Variants of an antibody Fv against a DZANK-type domain-containing protein

The starting design was an antibody Fv modelled against the strands and adjoining loops of a DZANK-type domain-containing protein from Acidimicrobiales. All structures and binding outcomes described here were computational estimates, and none was measured.

Target sequence: MSNSAGSTDSTGSTGSALHCTSCGRPSSECAGCGRELDPPRFCATCGTRLAVRVSPAGYIGRCKHHGEVARS

Starting design: VH: EVQLVQSGAEVKKPGESLKISCKGSGYTFTDYNIGWVRQMPGKGLEWMGYIHPLISKTRYSEKFKVQVTISADKSISTAYLQWSSLKASDTAMYYCARENSRNYYGYFLDVWGQGTLVTVSS VL: DIVMTQTPLSLSVTPGQPASISCRSSQSLVFSNGVNLLHWYLQKPGQSPQLLIYEASNRFSGVPDRFSGSGSGTDFTLKISRVEAEDVGVYYCMQDYNIPDTFGQGTKVEIK

Residues were numbered sequentially along each chain, without an antibody numbering scheme. The third heavy-chain loop (CDR-H3) paired its backbone with target Val52, while CDR-H2 met the target loops around Gly24, Phe42 and Thr48. The light chain gathered around target Arg62 and Lys64, forming salt bridges with both. Each mutant was compared with the parent, meaning the best design at that point.

1. Changing heavy-chain Tyr107 to Asp and light-chain Phe31 to Glu was predicted to destabilize the complex severely. Tyr107 had lain along target Arg49 to Ala51 and Arg62 to Lys64, hydrogen bonding to the backbone of both stretches, and Phe31 had rested against target Ile60, Arg62 and Glu68. The mutant could not be placed reliably. Replacing broad rings with carboxylates, which are costly to bury, probably contributed, although neither change was isolated.

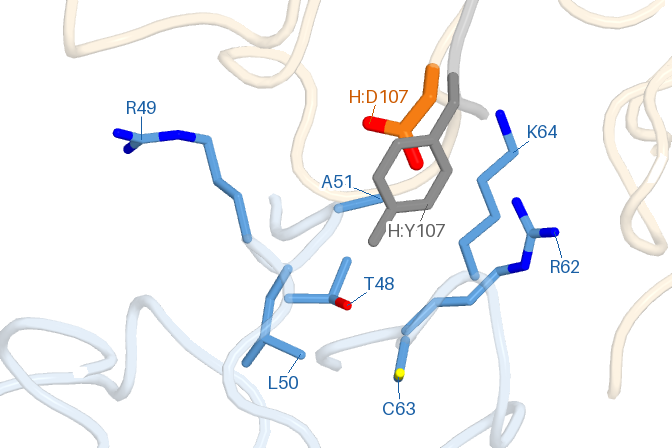
Heavy-chain Tyr107 to Asp, laid onto the parent's pose beside target Thr48 to Ala51 and Arg62 to Lys64, with the old side chain gray, the new orange and the target blue. Each close-up shows one of several predicted models, with close polar atoms joined by dashes; the discussion ignores those that don't recur across predictions.

2. The mutant carrying heavy-chain Tyr105 to Val and Tyr107 to Gly ranked far worse. Tyr105 had covered target Arg53 and Ile60, and Tyr107 had spanned the segments around target Leu50 and Cys63. No dependable binding arrangement emerged. Shrinking both residues presumably removed too much contact surface with nothing to compensate.

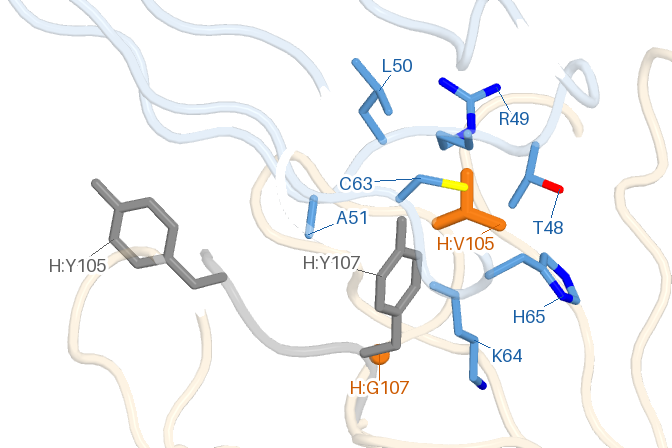
Heavy-chain Tyr105 to Val and Tyr107 to Gly, laid onto the parent's pose near target Thr48 to Ala51 and Cys63 to His65.

3. With heavy-chain Tyr104 to Val and Tyr105 to Leu, the modelled interface improved, and this mutant became the parent. Val104 kept the backbone pairing with target Val52, and Leu105 preserved the contacts with target Arg53, Ile60 and Arg62, so neither interaction required a ring. Heavy-chain Asn103 gained a hydrogen bond to the backbone of target Val54, while light-chain Phe31 shifted from target Ile60 to Gly67. The preference of valine for extended backbones may have steadied the pairing, but the two changes were not separated.

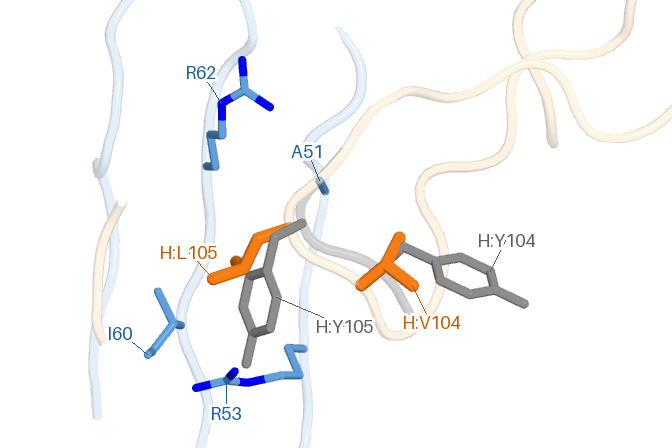
Heavy-chain Tyr104 to Val and Tyr105 to Leu, with target Ala51, Arg53, Ile60 and Arg62.

4. Light-chain Tyr97 to Phe left predicted affinity essentially unchanged, and the parent was retained. Both residues hydrogen bonded to target Arg62 through their own backbone, which suggested that the tyrosine hydroxyl contributed little.

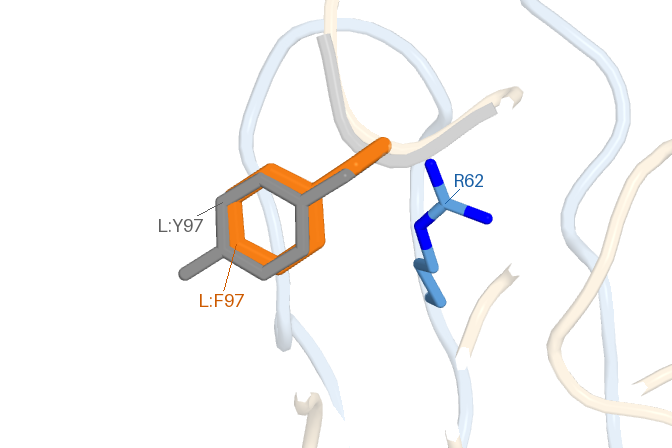
Light-chain Tyr97 to Phe, beside target Arg62.

5. Heavy-chain Ile55 to Leu together with Arg59 to Thr increased predicted affinity, and both were carried forward. Ile55 had only grazed target Gly24 and Gly47, whereas Leu55 settled against target Gly24 and Arg25. Thr59 kept the hydrogen bond and close contact that arginine had made with target His65, and heavy-chain Lys57 gained contact with target Gly47. A better fit of leucine, less positive charge facing a basic site, or both could have been responsible.

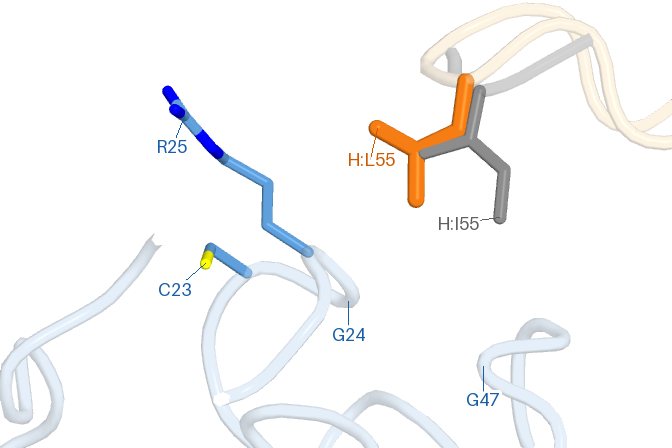
Heavy-chain Ile55 to Leu, with target Cys23, Gly24, Arg25 and Gly47.

6. When heavy-chain Val104 to Glu was combined with light-chain Phe31 to Gln, the modelled interface deteriorated sharply. In the parent, Val104 had paired with target Val52, and Phe31 had lain across target Arg62, Gly67 and Glu68. The placement of the mutant was too uncertain to assign contacts. Flexible polar side chains may have supported both regions poorly, although the share of each change was unknown.

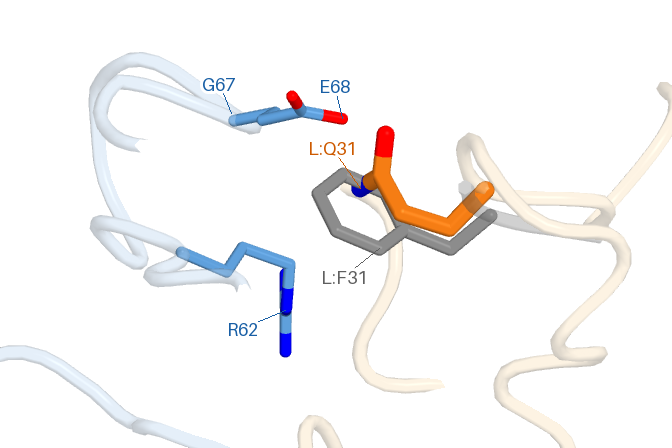
Light-chain Phe31 to Gln, with target Arg62, Gly67 and Glu68.

7. The pair heavy-chain Lys57 to Val and Val104 to Thr ranked about level with the parent and was not adopted. Val57 gave up the lysine's hydrogen bond to the backbone of target Cys46 and its contact with target Gly47, only brushing target Thr48. Thr104, beta-branched like valine, maintained the pairing with target Val52. A new salt bridge between light-chain Glu55 and target Arg53 may have offset the losses.

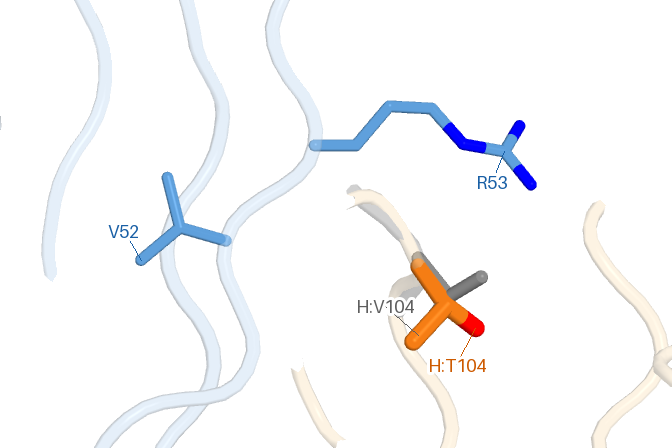
Heavy-chain Val104 to Thr, beside target Val52 and Arg53.

8. Heavy-chain Gly106 to Ser with light-chain Ile99 to Leu was expected neither to help nor to hurt, so the parent stood. Ser106, like glycine, made only marginal contact with target Ala51 and Arg62. Leu99 lay against target Lys64 and His65 as isoleucine had, consistent with either aliphatic shape serving there.

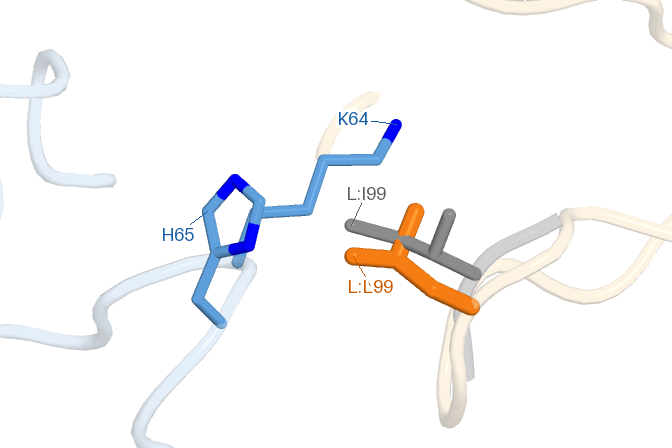
Light-chain Ile99 to Leu, beside target Lys64 and His65.

9. Predicted affinity decreased with heavy-chain Val104 to Leu. Leu104 still paired with target Val52, but heavy-chain Ser101 lost its hydrogen bonds to the backbone of target Leu50 and Val52. Leucine is hydrophobic like valine but lacks its beta branch. Together with the tolerance of threonine, this suggested that branching next to the backbone helped hold the loop in a strand-like shape.

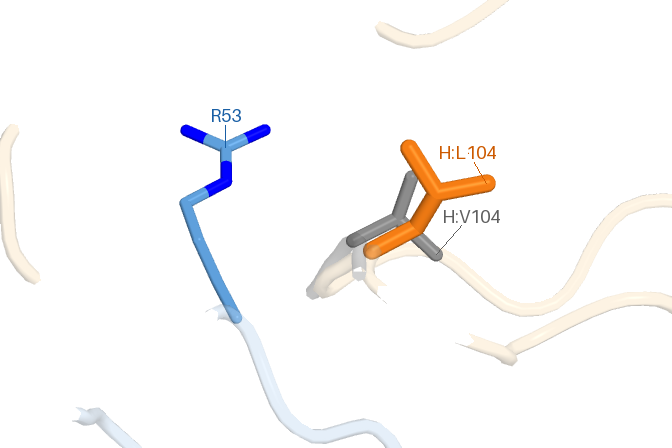
Heavy-chain Val104 to Leu, beside target Arg53.

10. Light-chain Phe31 to Pro was expected to hurt binding. The phenyl ring had covered target Arg62, Gly67 and Glu68, whereas proline made no persistent contact, and light-chain Asn33 lost its hydrogen bond to target Arg71. This single change supported a role for the ring, although proline may also have distorted the loop.

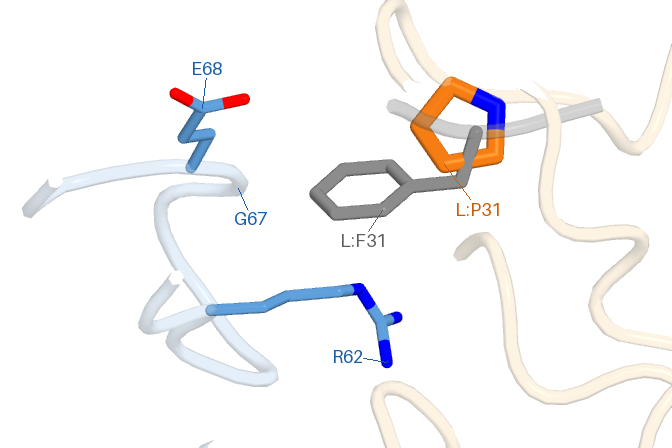
Light-chain Phe31 to Pro, with target Arg62, Gly67 and Glu68.

11. Heavy-chain His52 to Asp was predicted to stabilize the complex and gave the new parent. Histidine had leaned on target Phe42, whereas aspartate formed a salt bridge with target Arg49. Heavy-chain Asn33 gained a hydrogen bond to the same arginine, and heavy-chain Leu55 took up contact with target Phe42. Pairing the arginine's charge apparently outweighed the loss of the contacts that heavy-chain Tyr50 had made with target Lys64 and His65.

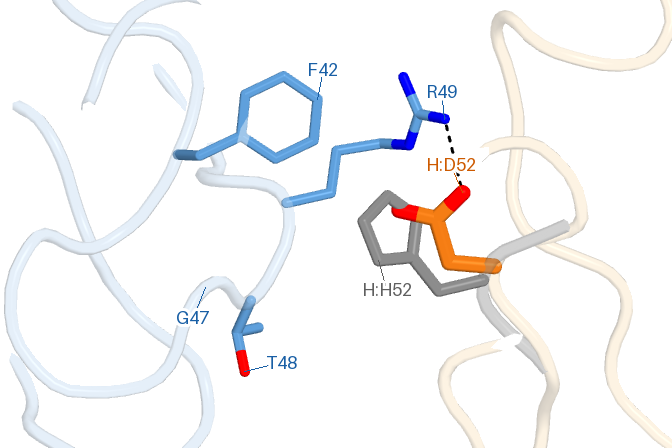
Heavy-chain His52 to Asp, with target Phe42, Gly47, Thr48 and Arg49.

12. After heavy-chain Tyr50 to Trp, the design ranked about the same, and tyrosine was kept. Tyr50 had by then only skimmed target Thr48, Lys64 and His65. The larger indole made firmer contact with target Lys64, but that added contact brought no evident advantage.

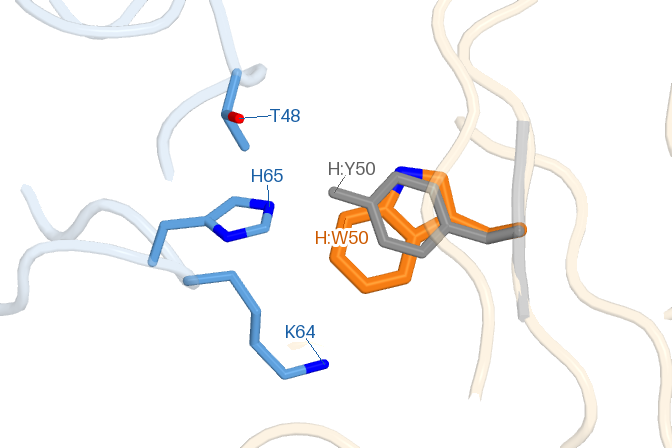
Heavy-chain Tyr50 to Trp, with target Thr48, Lys64 and His65.

13. Light-chain Asn33 to Leu had no appreciable effect on predicted affinity and was not carried forward. Leucine preserved the contact with target Ile60 but could not reproduce the hydrogen bond to target Arg71. That bond therefore seemed dispensable, perhaps because water could satisfy the arginine instead.

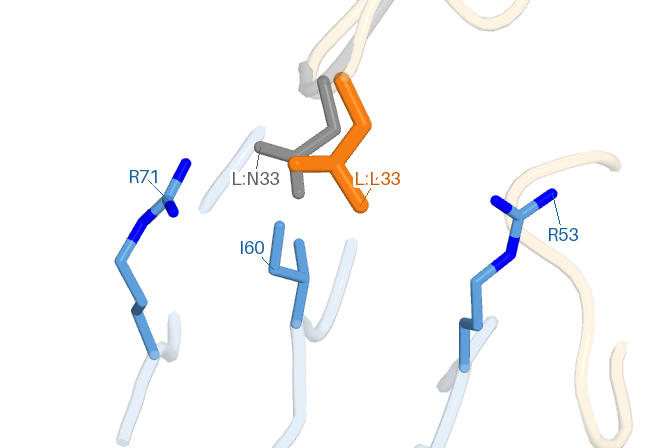
Light-chain Asn33 to Leu, with target Arg53, Ile60 and Arg71.

14. The modelled interface held steady with heavy-chain Tyr32 to Ala, and the parent remained. Both residues were at the fringe of target Arg49, so removing the ring probably sacrificed little buried surface.

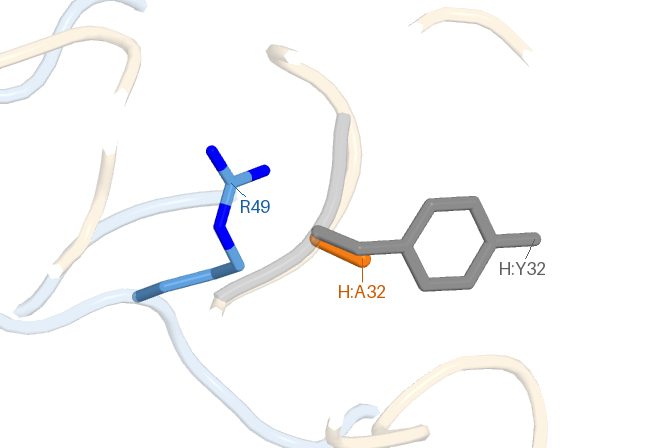
Heavy-chain Tyr32 to Ala, beside target Arg49.

15. Heavy-chain Ser101 to Met combined with Tyr107 to Val ranked alongside the parent and did not replace it. Val107 touched only target Lys64, forfeiting the tyrosine's hydrogen bonds, and heavy-chain Glu99 lost its salt bridge to that lysine. Met101 lacked the serine's hydrogen bond to target Leu50 but kept the backbone pairing with target Val52 and spread over target Arg49, Leu50 and Ala51. Methionine plausibly compensated by covering surface that the tyrosine had vacated, although neither change was examined alone.

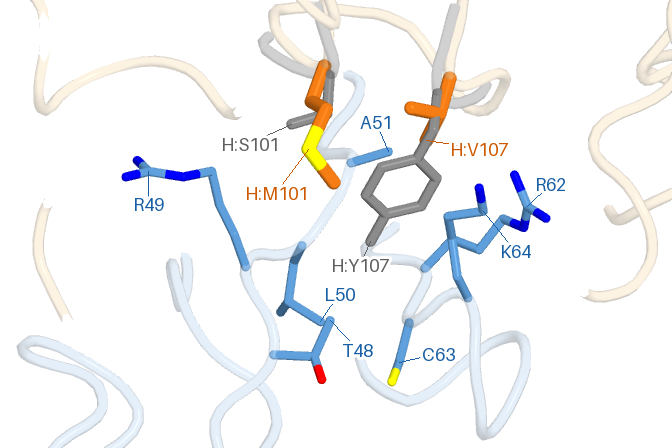
Heavy-chain Ser101 to Met and Tyr107 to Val, with target Thr48 to Ala51 and Arg62 to Lys64.

The best design overall was mutant 11, which carried heavy-chain His52 to Asp, Ile55 to Leu, Arg59 to Thr, Tyr104 to Val and Tyr105 to Leu with an unchanged light chain. It ranked far better than the starting design, and its interface was predicted with confidence.

Final design: VH: EVQLVQSGAEVKKPGESLKISCKGSGYTFTDYNIGWVRQMPGKGLEWMGYIDPLLSKTTYSEKFKVQVTISADKSISTAYLQWSSLKASDTAMYYCARENSRNVLGYFLDVWGQGTLVTVSS VL: DIVMTQTPLSLSVTPGQPASISCRSSQSLVFSNGVNLLHWYLQKPGQSPQLLIYEASNRFSGVPDRFSGSGSGTDFTLKISRVEAEDVGVYYCMQDYNIPDTFGQGTKVEIK

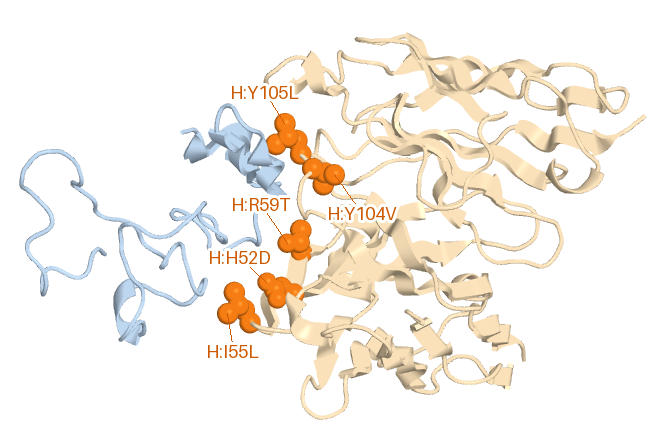
The whole final complex, with the target pale blue, the binder pale orange and the side chains that differ from the start as orange spheres.

Overall, the predictions favored a binder that paired CDR-H3 with the target strand at Val52 and met the basic residues of the site with carboxylates. Heavy-chain Asp52 faced target Arg49, light-chain Asp96 faced target Arg62, and heavy-chain Glu99 and light-chain Asp101 faced target Lys64, although only the first of these positions was varied. In the heavy chain, the models favored a small beta-branched residue at 104 and bulk over target Arg49 to Ala51, supplied by Tyr107 or apparently by Met101. Leucines at heavy-chain 55 and 105 and threonine at 59 were favored as parts of paired changes. In the light chain, the models preferred phenylalanine at 31 and accepted isoleucine or leucine at 99. They argued against leucine at heavy-chain 104 and proline at light-chain 31. On the weaker evidence of paired changes, they also disfavored polar residues at light-chain 31, glutamate at heavy-chain 104, and removal of the heavy-chain Tyr107 ring with nothing to fill its place.